The target is a YbaB/EbfC family DNA-binding protein: MSHPAPYPVRLADEITRQLGQLSDHLSQLPPPQAAQVIARVLDPDNGVLGGVTHLVITGSHFAKSEAERGALPAEVWLAMGRAANELHDISLDLDEHQDLLQHLGTRPATSAAKPPAPAPLVVRRRR

The starting design is a 94-residue minibinder: PSKSEIAEALKKEFLKFLKENPNASNEEVAKFFIDFFREQGFDITEYEIEQTRFGAFMIYKAFKRARSNGDLAKFKKHLKKSIEIILTQADGMN

The predicted pose of the binder on its target:
Amino acid sequence: MSHPAPYPVRLADEITRQLGQLSDHLSQLPPPQAAQVIARVLDPDNGVLGGVTHLVITGSHFAKSEAERGALPAEVWLAMGRAANELHDISLDLDEHQDLLQHLGTRPATSAAKPPAPAPLVVRRRR
Amino acid sequence: PSKSEIAEALKKEFLKFLKENPNASNEEVAKFFIDFFREQGFDITEYEIEQTRFGAFMIYKAFKRARSNGDLAKFKKHLKKSIEIILTQADGMN
Repeated sequence: MSHPAPYPVRLADEITRQLGQLSDHLSQLPPPQAAQVIARVLDPDNGVLGGVTHLVITGSHFAKSEAERGALPAEVWLAMGRAANELHDISLDLDEHQDLLQHLGTRPATSAAKPPAPAPLVVRRRR
Repeated sequence: PSKSEIAEALKKEFLKFLKENPNASNEEVAKFFIDFFREQGFDITEYEIEQTRFGAFMIYKAFKRARSNGDLAKFKKHLKKSIEIILTQADGMN
């Protein structure tokens, strides 16, 4: 008989599923709503990217502690530390565009660009 | 002092360093961070030196990018958090 995964492991799985759901929604949204979602995701204080970075930092703490005990090679800690810094740099780079995303997110969902070829209904011969 | 207070002090000193050393090399920036952490009593071993150097290079990269784009305000806004990431890695577990 196997034991169920501990709650924190199940929480990580649920977060993974919810990110997939968010990605699916994003692909369907009109541009202003998509921009709002992206701006929220990239928010340095309350966004998903910052949250992932924080998880990597916490993991780096763990890897350092285990390296100090001799339980883990120090190279794992070094790799996680580099990853944390690289993710943070990506977040700063993307934050340069936050104002543009917020501006797009406040505009009406109208299109001056041509509508795509209408879905089969609009491109409907049978009517 | 708290890690947040240390990070704020380092932010102030680093911004002063950048003004006084507009053409600092990557190694001069790394040395500045390492020297500051040693002054705070952090246990700086060979691996912690390498972590700190990498973090310092990434912060300086972000500064040079912000200077090139003419947007130092966003760099300054995030600098304390950038320092806290390095500080957390250098200090380890408390």

The binder lays its third and fourth helices against a mostly helical site. At one end, binder Tyr47 and Gln51 rest on target Trp77 and Leu78. In the middle, the target presents the small Gly81 and Ala84 alongside Ile57, Asn85 and His88. The far end is acidic, with target Asp89, Asp93, Asp95 and Glu96. All structures and binding changes here are computed from predicted interfaces, not measured.

## Step 1: Gly55→Leu

Binder Gly55, in helix 3, only grazes target Asn85. In terms of predicted binding, Gly55→Leu makes the binder far inferior to the starting design. The variant cannot be placed on the target with confidence. Probably the helices approach so closely here that a leucine has nowhere to go, and the glycine stays.

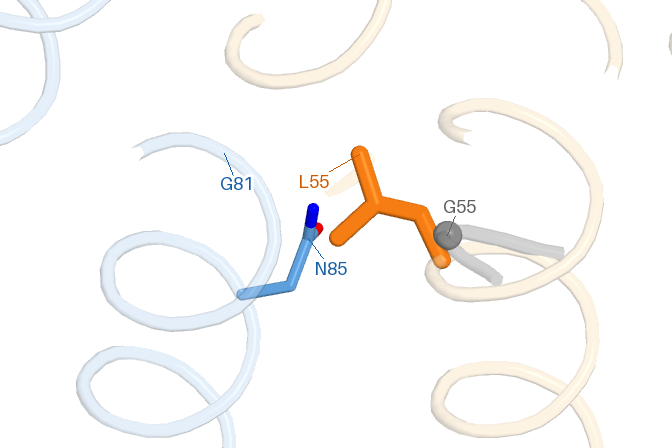
Gly55→Leu laid onto the earlier design's pose, with the old residue in gray, the new one in orange, and target Gly81 and Asn85 in blue. Dashes in these pictures mark polar contacts in a single prediction; the text goes by what most predictions agree on, which may be fewer bonds.

## Step 2: Ile85→Phe

Binder Ile85, in helix 4, sits against target Ile57 and His88. Carrying Ile85→Phe, the modelled complex appears less stable than the starting one. No reliable pose emerges, so we can only infer that the rigid ring fits this space less well than a branched aliphatic chain. Isoleucine is retained.

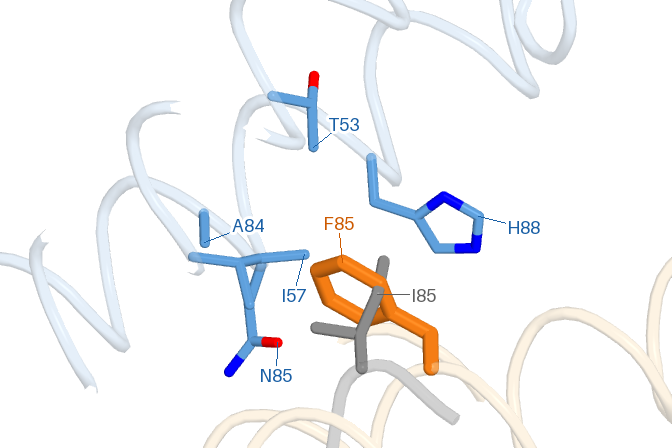
Ile85→Phe among target Thr53, Ile57, Ala84, Asn85 and His88.

## Step 3: Gln89→Leu

One turn along, binder Gln89 hydrogen-bonds to target Asn85 and the backbone of Gly81, while its own backbone bonds to target Lys64. After Gln89→Leu, the predicted interface is plausibly more stable, and this becomes the best design so far.

Leu89 gives up those bonds and packs against target Gly81 and Ala84. Elsewhere, the backbone of binder Asp91 picks up target Lys64, and binder Arg65 settles against target Glu96. Small residues leave a shallow hollow on a helix, and covering this one with a nonpolar side chain is probably worth more than hydrogen bonds that must compete with water.

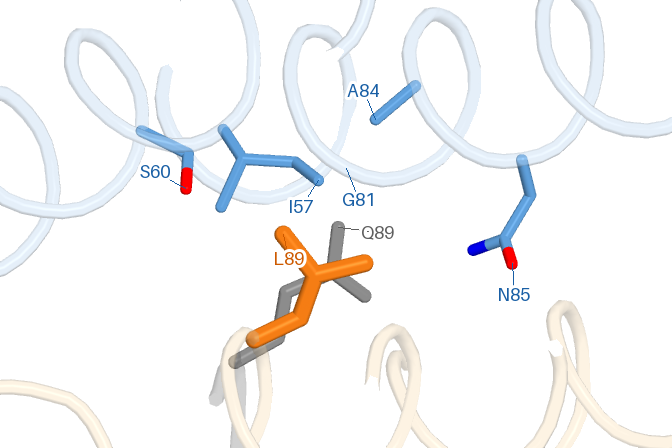
Gln89→Leu with target Ile57, Ser60, Gly81, Ala84 and Asn85.

## Step 4: Glu50→Thr

Binder Glu50, in helix 3, leans on target Leu78. The Glu50→Thr variant is predicted to associate less readily than the best design so far, and is dropped. Threonine still reaches Leu78, but binder Phe54 now contacts that leucine too and leaves target Asn85 and Glu86. A β-branched residue is a poor helix former and may disturb the local packing.

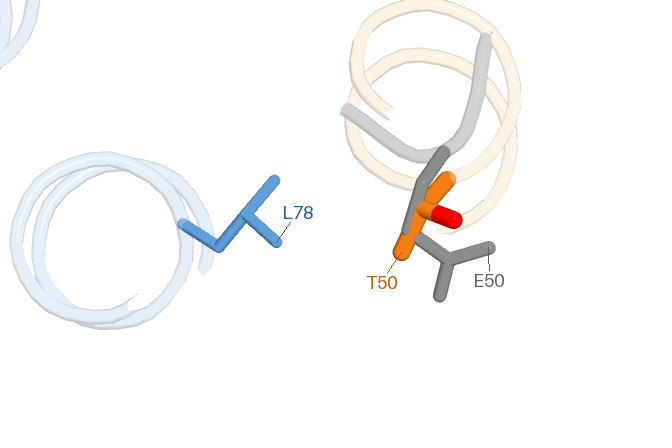
Glu50→Thr beside target Leu78.

## Step 5: His78→Arg

Binder His78, in helix 4, touches target Leu92 and hydrogen-bonds to Asp95. His78→Arg leaves predicted binding on par with the best design so far. The arginine keeps target Leu92, reaches Pro44 and forms salt bridges with Asp45 and Asp95. However, binder Lys74 loses its bridge to target Asp95, and binder Arg65 lets go of target Glu96. Gains and losses seem to cancel, and histidine stays.

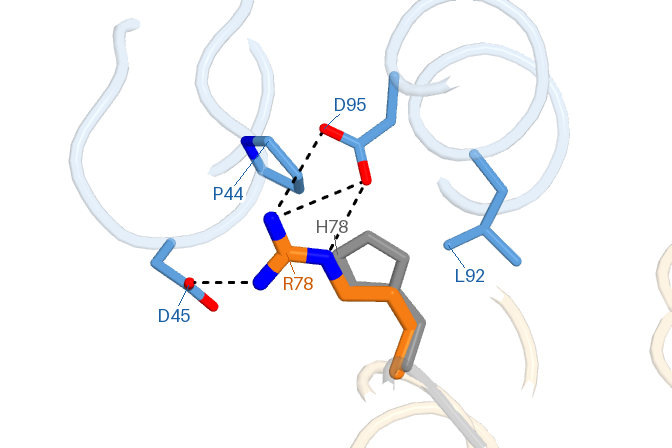
His78→Arg with target Pro44, Asp45, Leu92 and Asp95.

## Step 6: Ala62→Leu

Binder Ala62, in helix 3, makes only glancing contact with target Asp89 and Leu92. With Ala62→Leu, the computed complex appears less stable than the best design so far. Leucine engages them no more closely, while binder Arg65 loses its hydrogen bond to the target's Asp89 backbone and its packing against Asp93 and Glu96. The extra bulk probably crowds the arginine, and alanine is kept.

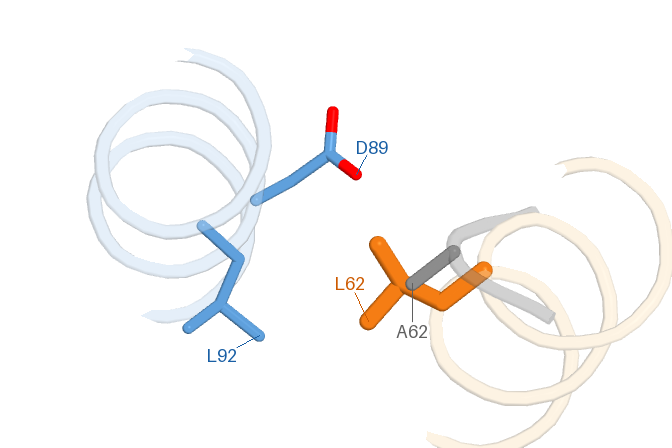
Ala62→Leu near target Asp89 and Leu92.

## Step 7: Met58→Arg

Binder Met58, in helix 3, lies across target Asn85, Glu86 and Asp89. The interface after Met58→Arg is predicted to be much less stable, and the mutation is discarded. There is no trustworthy pose to inspect. Although the nearby acids might seem to invite a positive charge, methionine probably supplies a snug fit that a bulky, strongly hydrated guanidinium group cannot reproduce.

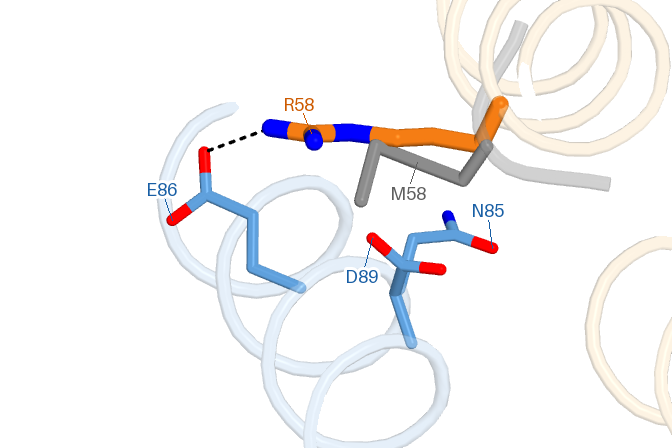
Met58→Arg facing target Asn85, Glu86 and Asp89.

## Step 8: Ile85→Gln

Ile85→Gln puts a polar side chain where the binder packs against target Ile57 and His88. This variant is expected to associate less readily than the best design so far. Glutamine keeps both contacts and adds a hydrogen bond to the target's Ala84 backbone, but binder Gln51 and Arg65 lose packing against target Gly81 and Glu96, respectively. Together with the phenylalanine result, this suggests a need for a nonpolar residue of moderate size. Ile85 remains.

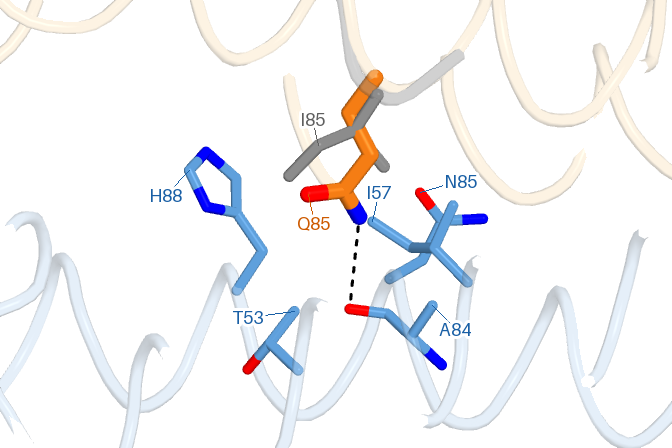
Ile85→Gln surrounded by target Thr53, Ile57, Ala84, Asn85 and His88.

## Step 9: Gly55→His

Gly55→His introduces a polar ring where the binder just brushes target Asn85. For predicted binding, this leaves the binder far inferior to the best design so far, so glycine is again retained. As with leucine, no convincing arrangement is found. Two chemically different side chains faring alike points to a lack of room.

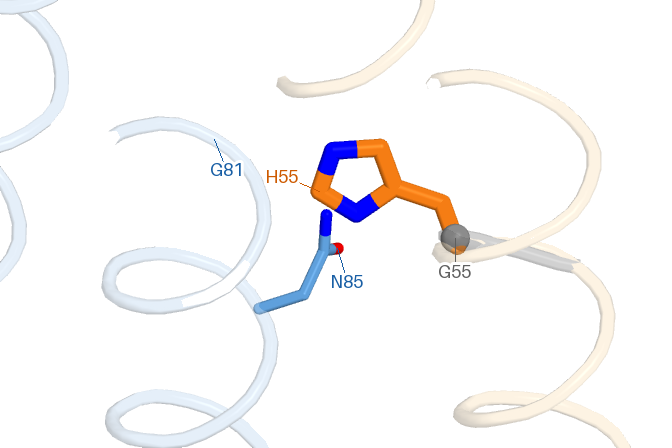
Gly55→His laid onto the earlier design's pose, with target Gly81 and Asn85.

## Step 10: Phe54→Asn

Binder Phe54, in helix 3, spreads over target Arg82, Asn85 and Glu86. Carrying Phe54→Asn, the modelled complex appears about as stable as the best design so far. Asparagine keeps only the Arg82 contact. Binder Gln51 and Arg65 lose touch with target Gly81 and Glu96, respectively, while binder Thr88 gains target Ile57. The ring may contribute little on such a polar surface, but the mutation is not carried forward.

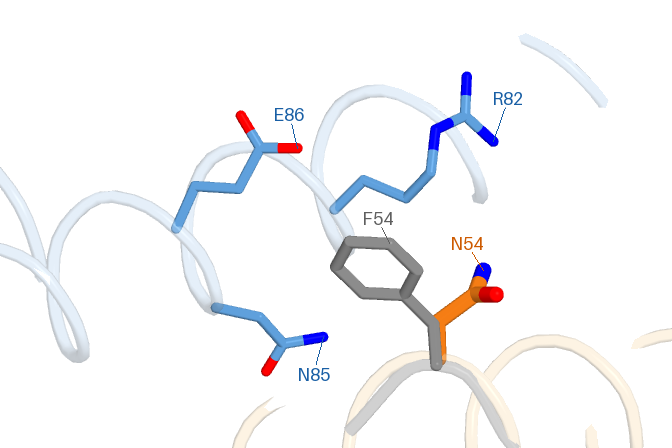
Phe54→Asn with target Arg82, Asn85 and Glu86.

## Step 11: Arg65→Lys

Binder Arg65, in helix 3, forms salt bridges with target Asp89, Asp93 and Glu96, packs against the last two, and hydrogen-bonds to the Asp89 backbone. The Arg65→Lys variant is predicted to associate less readily than the best design so far.

Lysine still pairs with target Asp93 and Glu96 but loses Asp89. Binder Asn69, Lys74 and Thr88 also give up contacts. Charge alone seems insufficient, probably because the broad guanidinium can span acids that a single amine cannot. Arginine stays.

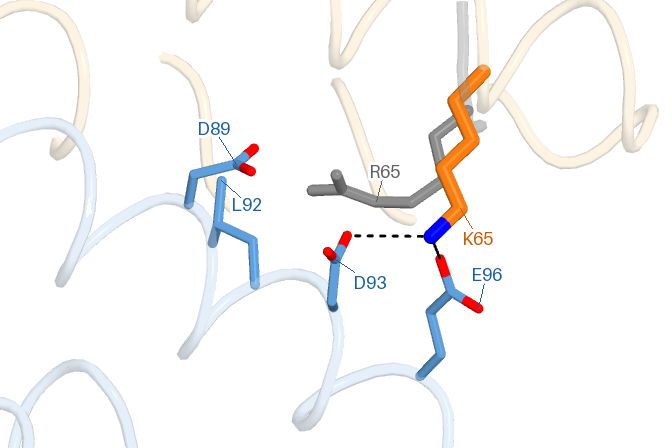
Arg65→Lys among target Asp89, Leu92, Asp93 and Glu96.

## Step 12: Leu89→Tyr

Binder Leu89 covers target Gly81 and Ala84. With Leu89→Tyr, the binder is expected to associate far less readily than the best design so far, and leucine is kept. The pose becomes uncertain. A hollow that accommodates leucine is probably too shallow for a long aromatic side chain tipped with a hydroxyl.

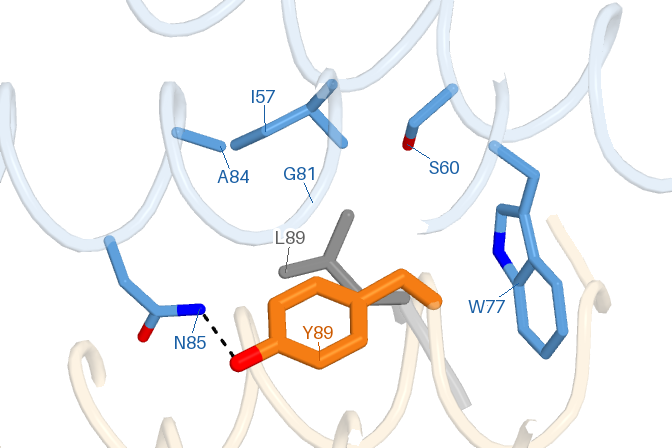
Leu89→Tyr with target Ile57, Ser60, Trp77, Gly81, Ala84 and Asn85.

## Step 13: Asp71→Thr

Binder Asp71, early in helix 4, has no persistent contact with the target. In terms of computed binding, Asp71→Thr makes the binder superior to the best design so far, and it is carried forward with Leu89.

Thr71 hydrogen-bonds to target Glu96 and packs against it, although the backbone bond from binder Asp91 to target Lys64 is lost. The gain may come from the new contact, from removing a negative charge near an acidic surface, or from both.

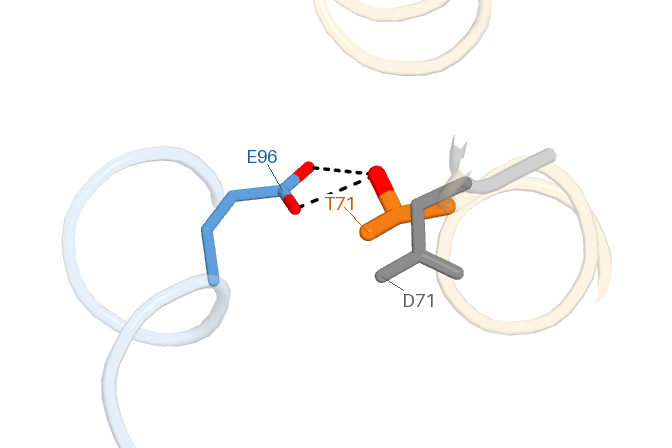
Asp71→Thr beside target Glu96.

## Step 14: Arg65→Ala

In this background, binder Arg65 bridges target Asp89 and Asp93, bonding to the backbone of the first and resting on the second. With Arg65→Ala, the predicted complex appears far less stable than the best design so far. Alanine makes no lasting contact with the target, so the loss most likely reflects the missing charge pairs and packing. The mutation is dropped.

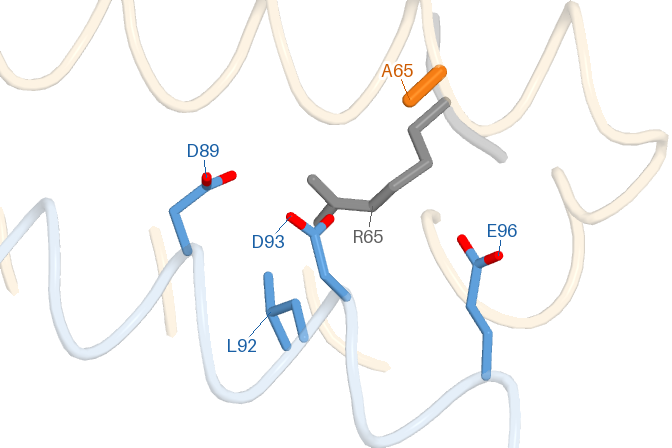
Arg65→Ala with target Asp89, Leu92, Asp93 and Glu96.

## Step 15: Glu13→Ala

Binder Glu13 lies in helix 1 and does not engage the target. After Glu13→Ala, the modelled interface is plausibly as stable as before. Alanine finds no partner on the target either, as one would expect away from the binding face, and the design keeps its glutamate.

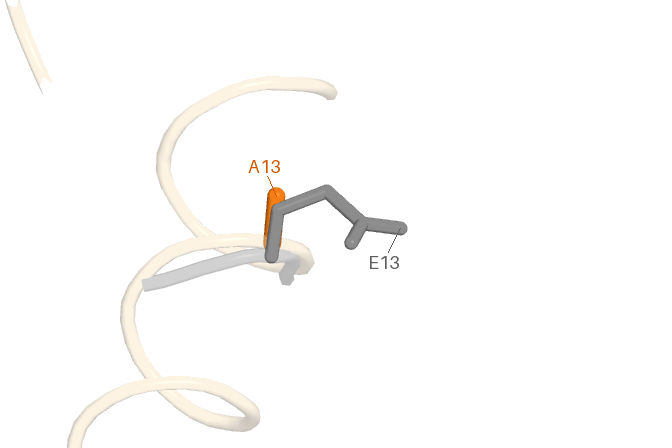
Glu13→Ala, with no target residue close enough to be drawn.

## Step 16: Asn69→His

Binder Asn69, late in helix 3, only skims target Glu96. The Asn69→His variant is predicted to associate more readily than the best design so far, and His69 joins Thr71 and Leu89. Histidine hydrogen-bonds to target Glu96, and at the other end of the site binder Glu48 gains packing against target Lys64. The imidazole's slightly longer reach probably brings a donor closer to the carboxylate.

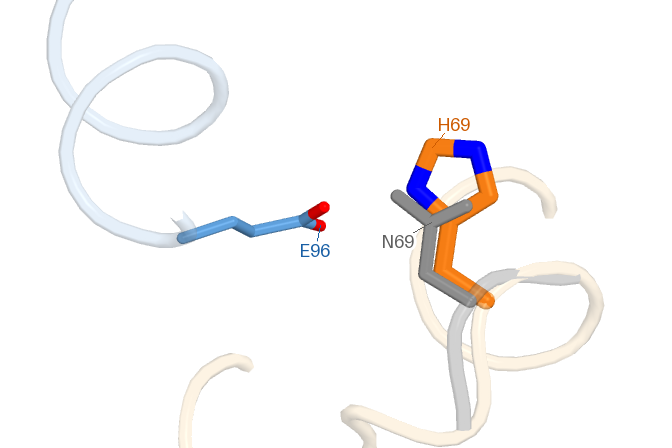
Asn69→His next to target Glu96.

## Step 17: Arg65→Leu

Binder Arg65 still pairs with target Asp89 and Asp93 and packs against the latter. For predicted binding, Arg65→Leu makes the binder far inferior to the best design so far, and arginine is retained. Leucine scarcely reaches target Asp93, binder Met58 slips off target Asn85, and binder Lys74 loses its bridge to target Asp95. Nonpolar bulk appears to be no substitute for charge among these acids.

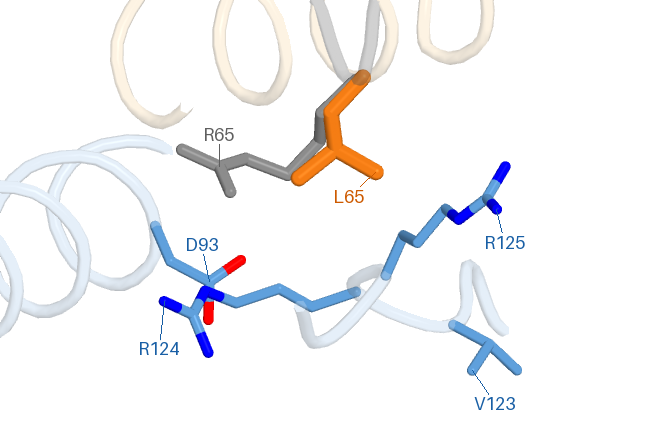
Arg65→Leu, with the old binder laid onto the new pose and target Asp93, Val123, Arg124 and Arg125 drawn.

## What the target wants

The best design overall carries Asn69→His/Asp71→Thr/Gln89→Leu: PSKSEIAEALKKEFLKFLKENPNASNEEVAKFFIDFFREQGFDITEYEIEQTRFGAFMIYKAFKRARSHGTLAKFKKHLKKSIEIILTLADGMN

It is predicted to bind far better than the start, and its interface is modelled with confidence.

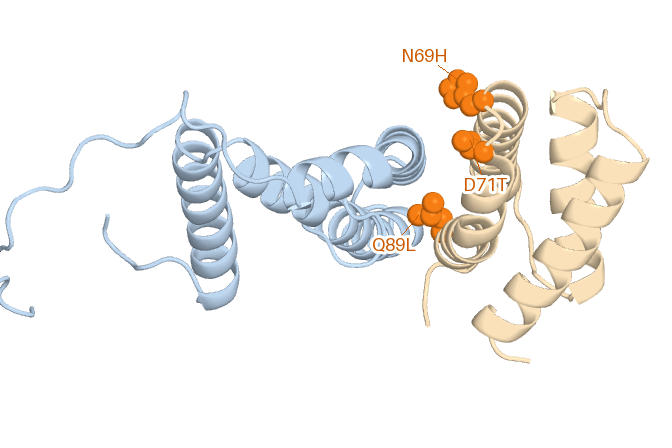
The whole final complex, with the target in pale blue, the binder in pale orange, and side chains that differ from the start as orange spheres.

In the middle of the site, the predictions favor medium-sized aliphatic side chains: binder Leu89 over target Ile57, Gly81 and Ala84, and binder Ile85 against target Ile57 and His88. Glutamine and the aromatic residues tried do worse at both positions. Alongside them, the binder does best with methionine at 58 and with little bulk at Gly55 and Ala62.

At the acidic end, they favor arginine at binder position 65, spanning target Asp89 and Asp93, and hydrogen-bond donors at 69 and 71, where histidine and threonine meet target Glu96. Binder Lys61, Lys74 and Lys81 add salt bridges, and binder Tyr47 and Gln51 cover target Trp77 and Leu78 at the opposite end, though no mutation tests these residues. Binder positions 13, 54 and 78 tolerate the changes tried, with no clear predicted gain.

The changes to avoid most, going by the predictions, are a bulky residue at binder position 55, arginine at 58, tyrosine at 89 and loss of the positive charge at 65. Threonine at 50 is also disfavored. A new hydrogen bond or salt bridge does not by itself ensure better computed binding, particularly when other residues lose their contacts in exchange.